Target, a YCII-related domain-containing protein from Cupriavidus: MPTVIRAYFRTGIAAARLQHRPDHIRHIAAHLPEIVCAGALCDEAQAPRGLFLAVQGDSAQARALIESDPYHRAGLFERVETEPFLQFVPHANPRLLDEELERALQSAAAAAT

Starting antibody Fv: VH: QVQLQESGPGLVKPSETLSLTCTVSGFSSENYQYHWVRQAPGKGLEWLGVIIGLSITDYNTPFTSRLTISVDTSKNQFSLKLSSVTAADTAVYYCARYGRNGFIHWGQGTLVTVSS VL: EIVLTQSPDFQSVTPKEKVTITCRASQSVSIFLHWYQQKPDQSPKLLIKHASTLASGIPSRFSGSGSGTDFTLTINSLEAEDAATYYCQQMLGFPVTFGQGTKLEIK

The two are predicted to dock like this:
């Protein structure tokens, strides 16, 4: 089961973020096979305000990954949150949504009785 | 089932370029890293470098001026070129793929001897 | 560069005994430390990923532990087929580095 990471930047760190961004990208590249998806969280002006990652493994493994990130080591995050993540899309099983729909239809039928 | 196989000359003259190719069944540039690792006779494993996707490369420090790793997706291959070789470059050369399950896919290795 | 130092370099062991191999990193690699087995004339085989996760198809007699700078590979009941050279490897980031290896032989 993957784990979601949301890491939120502190204010006033744009120059520091740019300084550390090359090392951050190399860190992502080094762990890319363990990453389900990742991207920057942005405000309405498209300025980065944090990172979103879904990573393979449990909360301890996810925290190990984000705590090793150059942004974290430089103290750029004010808050890091992790949650277990049941992934539906995209998924290696191309029939997952069909199977989940079948289960959901069975459950809805049972609850109506 | 993924298989990797190294190919190239087994003998290279000093000062020339060592050139190897790794053919990967089921090649994918997404979510995988493609590495070269070598092992001198009777010695330990030495990481040479990696290519990620089509063009993100990183090379071990002693090799940054001599090593090029590249991908040819049309041939399902990635390649190593090591210039200005010496006898110290004699080794078994392995290609390997790093994926979600780690380094579980390695080529069989090919011995390259640098000799006059 | 992160240097990995294994101990011992060589050990002669009796079947069914417990074997412990250590790996010490020159700086923290968190959990990003892996263990490999290599038999003569073969490519390396992954045993342990991320310090403690057993790779698929690897016998349960193998286990790994540690984080940061100190790591241990354990073989709880040595089999004759376990005679090989063992390497730790870190992938906190690039460059990737390997330990110098630990050779196990059967008495």
């Amino acid at each position: 089961m993957p784990t979601v990471i949301r890491a939120y930047f502190r204010t006033g760190i744009a120059a520091a973020r740019l300084q550390h961004r090359p090392d951050h990208i190399r860190h992502i590249a080094a762990h890319l096979p363990e990453i389900v998806c990742a991207g920057a969280l942005c405000d309405e002006a498209q300025a980065p305000r944090g990172l979103f990652l879904a990573v393979q493994g449990d909360s301890a493994q996810a925290r190990a990954l984000i705590e090793s990130d150059p942004y974290h080591r430089a103290g750029l995050f004010e808050r890091v949150e992790t949650e277990p993540f049941l992934q539906f899309v995209p998924h290696a099983n191309p029939r997952l949504l069909d199977e989940e729909l079948e289960r959901a239809l069975q459950s809805a039928a049972a609850a109506a009785t | 089932q993924v298989q990797l196989q190294e190919s190239g000359p087994g003998l290279v003259k000093p000062s020339e370029t060592l050139s190897l190719t790794c053919t990967v069944s089921g090649f994918s540039s997404e979510n995988y890293q493609y590495h070269w690792v070598r092992q001198a006779p009777g010695k330990g494993l030495e990481w040479l470098g990696v290519i990620i996707g089509l063009s993100i490369t990183d090379y071990n420090t002693p090799f940054t001026s001599r090593l090029t790793i590249s991908v040819d997706t049309s041939k399902n291959q990635f390649s190593l070129k090591l210039s200005s070789v010496t006898a110290a470059d004699t080794a078994v050369y392995y290609c390997a793929r790093y994926g979600r399950n780690g380094f579980i896919h390695w080529g069989q290795g090919t011995l390259v001897t640098v000799s006059s | 560069e992160i240097v990995l130092t294994q101990s011992p370099d060589f050990q002669s062991v009796t079947p069914k005994e417990k074997v412990t191999i250590t790996c010490r990193a020159s700086q923290s690699v968190s959990i990003f430390l892996h263990w490999y087995q290599q038999k003569p004339d073969q490519s390396p085989k992954l045993l342990i990923k991320h310090a403690s996760t057993l790779a698929s198809g690897i016998p349960s007699r193998f286990s790994g532990s540690g984080s940061g700078t100190d790591f241990t590979l354990t073989i709880n009941s040595l089999e004759a087929e376990d005679a090989a050279t063992y390497y730790c490897q870190q992938m906190l980031g690039f460059p990737v580095t390997f330990g110098q290896g630990t050779k196990l032989e059967i008495k």

The site was largely helical, spanning target Arg26 to Val36 and Gln61 to Ser68, with Gln56 on a loop. VH mainly met the first stretch, while VL reached across both. Numbering runs sequentially along each chain, and binder residues are marked VH or VL. All structures and binding changes described here were computed, not observed.

With VH arginine 100 changed to tyrosine, the binder was predicted to bind about as before. Both side chains lay against target Gln56 from CDR-H3, suggesting that this contact did not need a positive charge. The starting design remained the baseline.

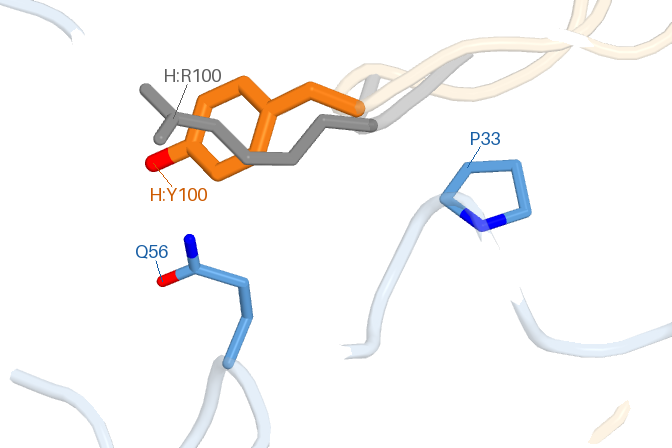
VH arginine 100 to tyrosine beside target Pro33 and Gln56, with the old side chain gray, the new one orange and target residues blue. These views use one predicted model apiece and draw its polar contacts as dashes; the discussion ignores those that don't recur across predictions.

The mutant combining VH tyrosine 98 to phenylalanine with VL glycine 93 to leucine gripped less tightly in the model. VH Tyr98 in CDR-H3 had rested on target Pro33 and hydrogen-bonded to Glu34, while VL Gly93 in CDR-L3 had grazed target Ala30. No reliable pose emerged, and the lost hydroxyl could not be separated from the added bulk. Neither mutation was kept.

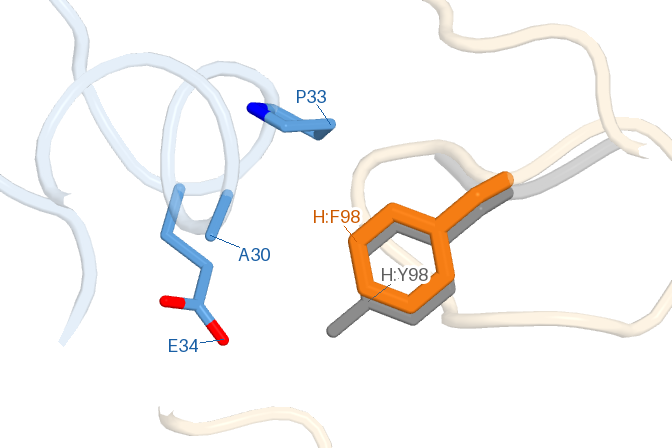
VH tyrosine 98 to phenylalanine, with target Ala30, Pro33 and Glu34.

VH glycine 99 to methionine was computed to reduce affinity. This CDR-H3 glycine had only brushed target Pro33 and Glu34, and the mutant could not be placed with confidence. The loop may have needed glycine's flexibility or lacked room for a long side chain. Glycine stayed.

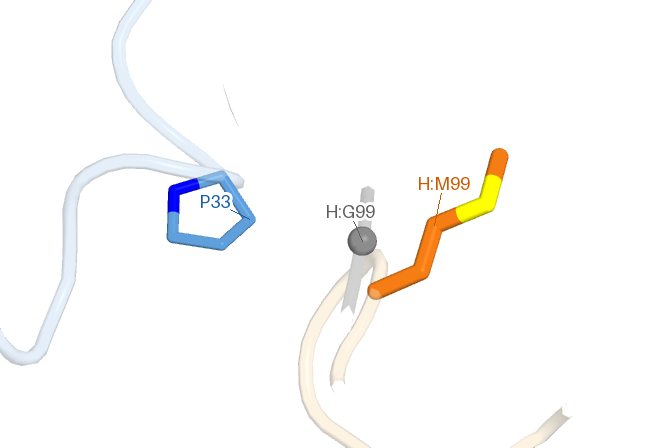
VH glycine 99 to methionine, with target Pro33.

Once VH isoleucine 52 became threonine, predicted binding was about the same. The isoleucine in CDR-H2 had packed against target Ala29, which the smaller, polar threonine scarcely reached. VH Leu54 meanwhile picked up target Leu32, possibly offsetting the loss. The baseline was unchanged.

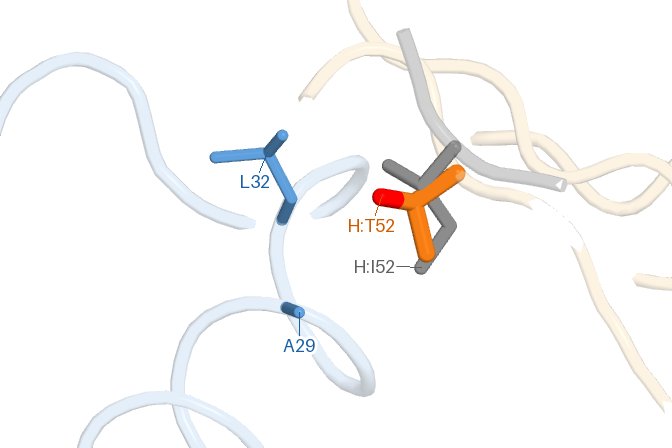
VH isoleucine 52 to threonine, with target Ala29 and Leu32.

The VH glutamine 33 to isoleucine mutant was modelled to grip about as tightly as the baseline. In CDR-H1, glutamine had hydrogen-bonded to the backbone of target Ala29 and Ala30 and leaned on Pro33. Isoleucine instead packed against target Ala29 and Leu32, and VH Arg100 lost target Gln56. Nonpolar packing apparently made up for the hydrogen bonds without surpassing them, and glutamine was retained.

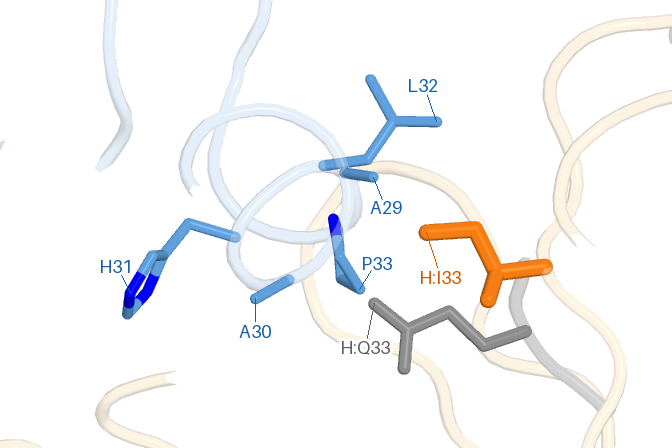
VH glutamine 33 to isoleucine, with target Ala29 through Pro33.

Together, VH isoleucine 52 to valine and VH aspartate 58 to glutamate enhanced predicted affinity. In CDR-H2, valine preserved the contact with target Ala29, while glutamate kept the salt bridge to target Arg26 and also packed against it. VL Phe94 gained target Ala29, and VH Tyr98 lost its hydrogen bond to target Glu34. Glutamate's longer reach may have helped, though neither mutation was tested alone. Both entered the baseline.

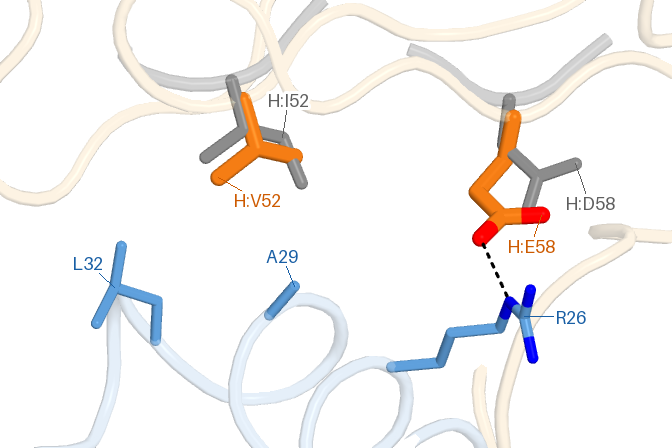
VH isoleucine 52 to valine and aspartate 58 to glutamate, with target Arg26, Ala29 and Leu32.

With VH phenylalanine 103 changed to lysine, the binder was predicted to bind more tightly. Neither residue at this CDR-H3 position made lasting contact with the target. Elsewhere, VH Asn31 settled against target Leu32 and VH Arg100 left target Gln56. The contacts did not clearly explain the gain, which may have come indirectly through loop shape. Lysine was carried forward.

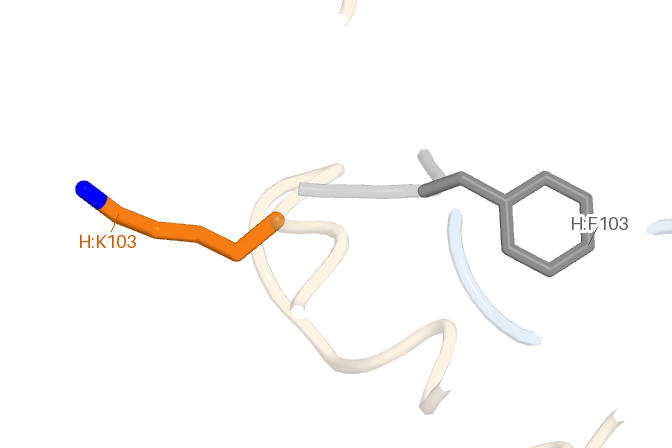
VH phenylalanine 103 to lysine, with the old binder laid onto the new pose and no target residue near enough to draw.

The mutant carrying VH asparagine 31 to leucine and VL methionine 91 to isoleucine had much the same computed grip. Leucine in CDR-H1 met target Leu32 as asparagine had, and isoleucine in CDR-L3 skimmed target Ala30 and His31 as methionine had. Unchanged contacts were consistent with the outcome, and neither mutation was adopted.

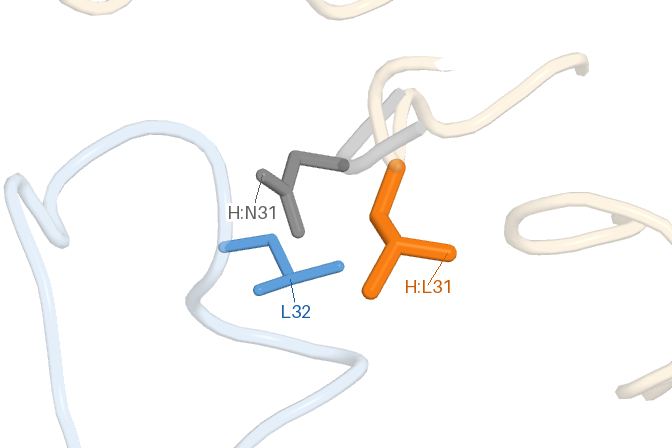
VH asparagine 31 to leucine, with target Leu32.

VL glycine 93 to alanine was neutral for predicted affinity. Glycine's faint contact with target Ala30 disappeared, and alanine found no steady partner. A methyl group seemed tolerable here, which left open whether the larger leucine had been. The baseline kept glycine.

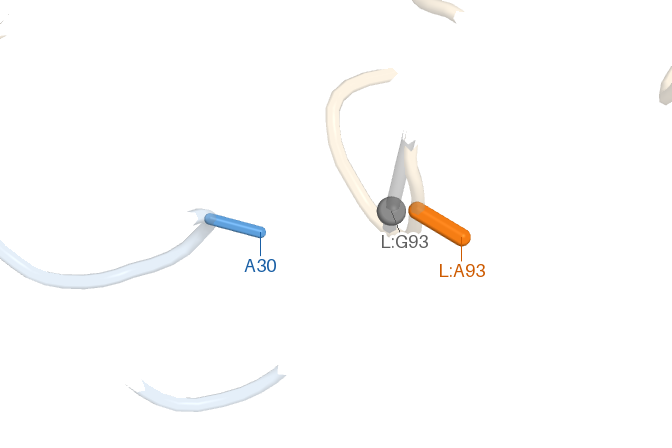
VL glycine 93 to alanine, with target Ala30.

Once VL isoleucine 31 became tryptophan, the binder was expected to bind far more loosely. Both residues sat against target Gln61 and Ala64 from CDR-L1. The mutant even added hydrogen bonds, between the backbones of VH Asn101 and target Pro33 and from VL His50 to target Glu34. The contacts therefore did not explain the drop, although the large indole may have fitted poorly against the helix. Isoleucine stayed.

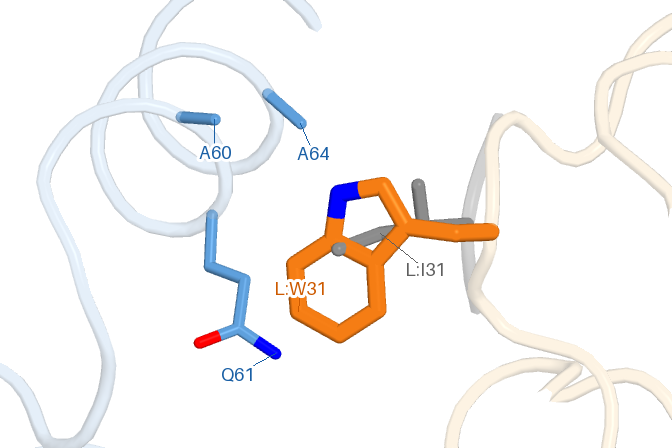
VL isoleucine 31 to tryptophan, with target Ala60, Gln61 and Ala64.

The VH glycine 102 to glutamate form held on about as tightly in the model. Where glycine in CDR-H3 had hardly reached target Pro33 and Glu34, glutamate packed against both, but brought its negative charge near that of Glu34. VH Asn31 also lost target Leu32. These costs plausibly cancelled the added packing, and the baseline stood.

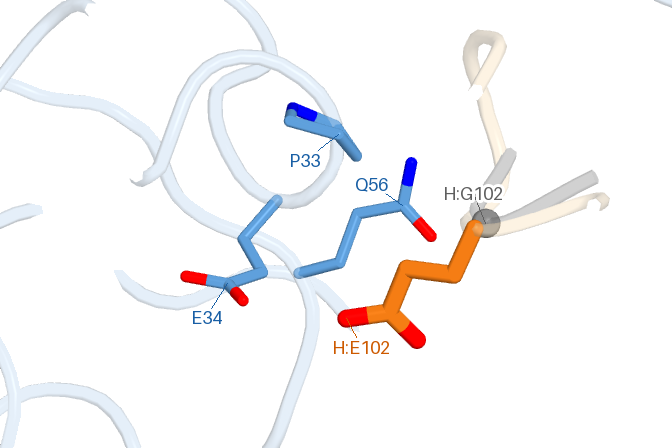
VH glycine 102 to glutamate, with target Pro33, Glu34 and Gln56.

Pairing VH tyrosine 32 to isoleucine with VH glycine 102 to alanine left computed affinity about level. The CDR-H1 mutation removed a marginal contact with target Leu32, and alanine, like glycine, only grazed target Pro33 and Glu34. VH Tyr98 and VL His50 gained hydrogen bonds to target Glu34 without evident net benefit. The pair was set aside.

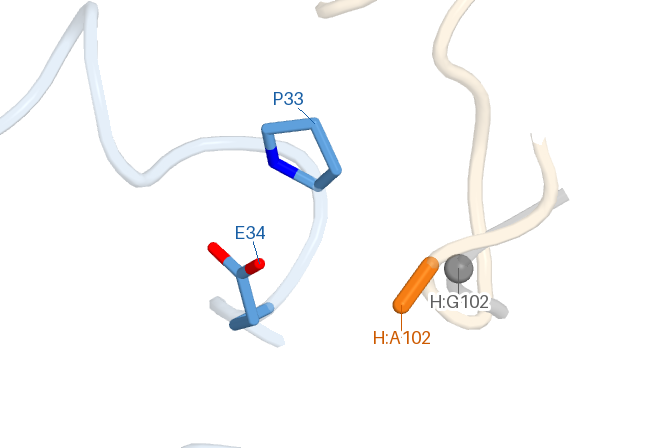
VH glycine 102 to alanine, with target Pro33 and Glu34.

With VH valine 52 to isoleucine and VL leucine 92 to phenylalanine, the binder was predicted to bind more loosely. VH position 52 still met target Ala29. In CDR-L3, phenylalanine kept the backbone hydrogen bond to target His31 and added packing against Ser68. Nothing in these contacts accounted for the decline, which could not be assigned to either mutation. Both were dropped.

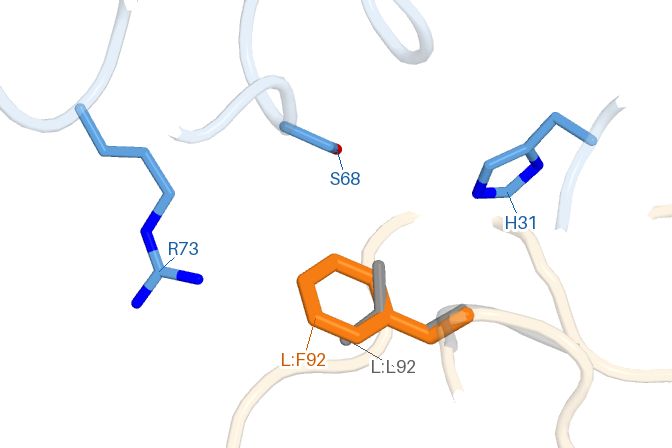
VL leucine 92 to phenylalanine, with target His31, Ser68 and Arg73.

The mutant combining VL leucine 92 to serine with VL phenylalanine 94 to aspartate had a far weaker modelled grip. The backbone of VL Leu92 had hydrogen-bonded to target His31, and VL Phe94 had covered target Ala29 and Ala30. The mutant gave no dependable pose. Placing a carboxylate beside two alanines was a plausible cost, but serine may also have unsettled CDR-L3. Neither was kept.

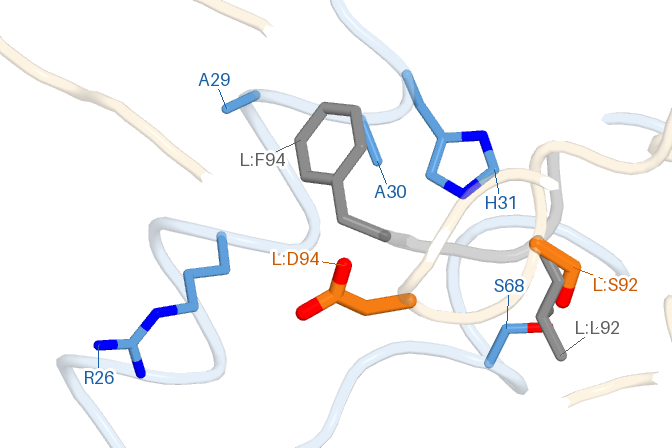
VL leucine 92 to serine and phenylalanine 94 to aspartate, laid onto the earlier pose, with target Arg26, Ala29, Ala30, His31 and Ser68.

VH glutamine 33 to tyrosine sharply reduced predicted affinity. Glutamine had bonded to the backbone of target Ala29 and Ala30, and no trustworthy pose showed what tyrosine did instead. Since isoleucine had been tolerated without those bonds, the ring's size and rigidity were the likelier problem. Glutamine remained.

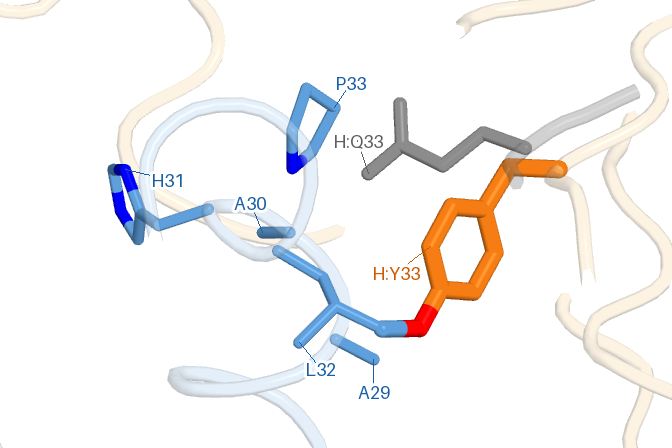
VH glutamine 33 to tyrosine, with target Ala29 through Pro33.

Once VL serine 30 became histidine and VL phenylalanine 32 became leucine, computed binding was far looser. In CDR-L1, phenylalanine had spanned target His31, Ala64 and Leu65, whereas leucine reached only Ala64. Histidine packed against target Ala64 and Glu67, where serine had brushed Ala64 and Ser68. VL Ile31 shifted from target Ala64 to Ala60, and hydrogen bonds formed from the VH Gly102 backbone to target Glu34 and from VL His50 to target Gln61. Losing the ring that bridged both stretches of the site may have mattered, but that mutation was not isolated. The baseline stood.

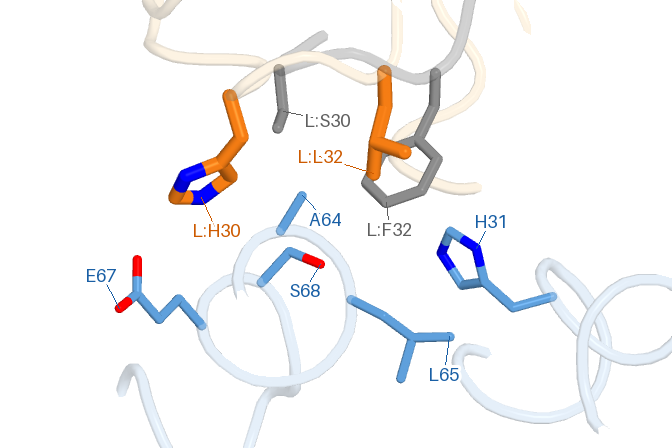
VL phenylalanine 32 to leucine and serine 30 to histidine, with target His31, Ala64, Leu65, Glu67 and Ser68.

The VH glycine 102 to tyrosine form was predicted to grip more tightly. Tyrosine lay against target Pro33 and Glu34, which glycine had only skimmed. VH Asn101 gained a hydrogen bond between its backbone and that of target Pro33, along with packing against Gln56, and VL His50 hydrogen-bonded to target Glu34. Tyrosine seemed to supply the reach that alanine lacked without glutamate's repulsion. It joined the baseline.

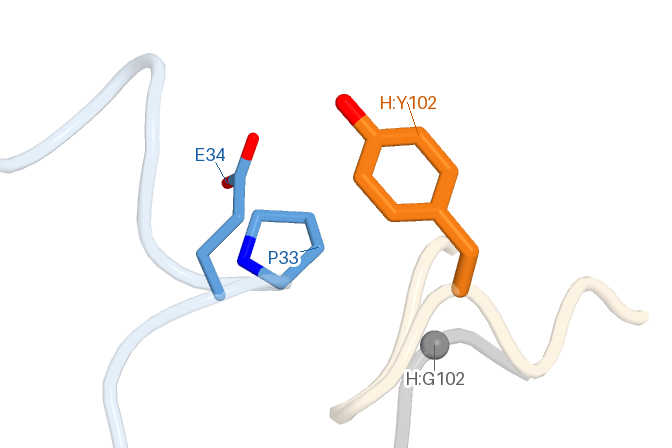
VH glycine 102 to tyrosine, with target Pro33 and Glu34.

VH tyrosine 102 to arginine lowered modelled affinity. Arginine formed a salt bridge with target Glu34 and packed against it and Gln56, but gave up Pro33, which VH Tyr98 picked up. A ring against the proline was apparently worth more than a complementary charge, perhaps because burying charged groups costs them their hydration. Tyrosine was retained.

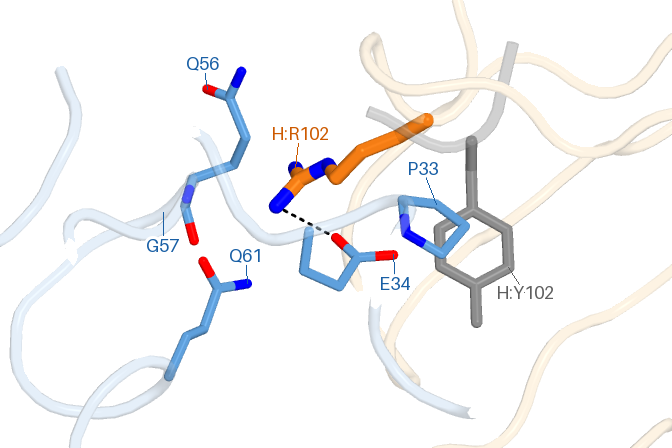
VH tyrosine 102 to arginine, with target Pro33, Glu34, Gln56, Gly57 and Gln61.

The best design overall: VH: QVQLQESGPGLVKPSETLSLTCTVSGFSSENYQYHWVRQAPGKGLEWLGVIVGLSITEYNTPFTSRLTISVDTSKNQFSLKLSSVTAADTAVYYCARYGRNYKIHWGQGTLVTVSS VL: EIVLTQSPDFQSVTPKEKVTITCRASQSVSIFLHWYQQKPDQSPKLLIKHASTLASGIPSRFSGSGSGTDFTLTINSLEAEDAATYYCQQMLGFPVTFGQGTKLEIK

It carried four VH mutations: isoleucine 52 to valine, aspartate 58 to glutamate, glycine 102 to tyrosine and phenylalanine 103 to lysine. Its predicted binding was far better than that of the start, and its interface was modelled with confidence.

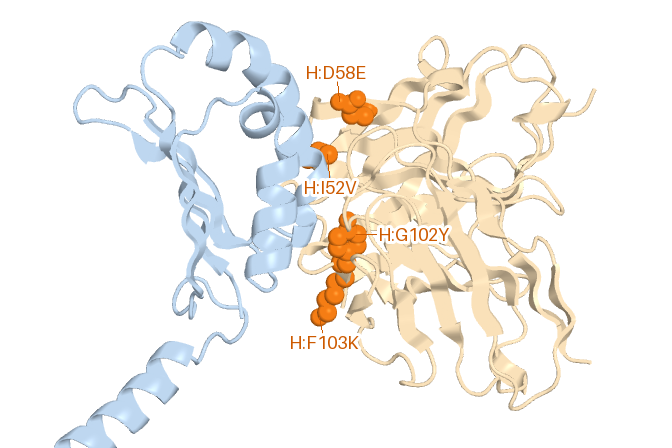
The whole final complex, with the target pale blue, the binder pale orange and side chains that differ from the start as orange spheres.

Against this target, the predictions favored close packing over target Ala29 to Glu34. They preferred an uncharged aromatic at VH 102 over target Pro33 and Glu34, and a medium-sized residue, glutamine or isoleucine, at VH 33. Valine at VH 52 against target Ala29 and glutamate at VH 58 against target Arg26 were favored as a pair, and lysine at VH 103 helped without steady contact. In VL, they favored keeping Ile31 against target Gln61 and Ala64. Double mutants also supported, less directly, keeping VL Phe32 across target His31, Ala64 and Leu65, VL Leu92 beside target His31, and VL Phe94 over target Ala29 and Ala30. Hydrogen bonds from VH Asn101 to target Pro33, VL His50 to target Glu34 and VL Thr53 to target Gln61 rounded out the interface.

The predictions disfavored large rings at VH 33 and VL 31, methionine at VH 99, a charged residue in place of VH Tyr102, and the combinations that removed VL Phe32, VL Phe94 or the VH Tyr98 hydroxyl. Extra hydrogen bonds or salt bridges were a poor guide on their own, since several mutants gained them while losing predicted affinity.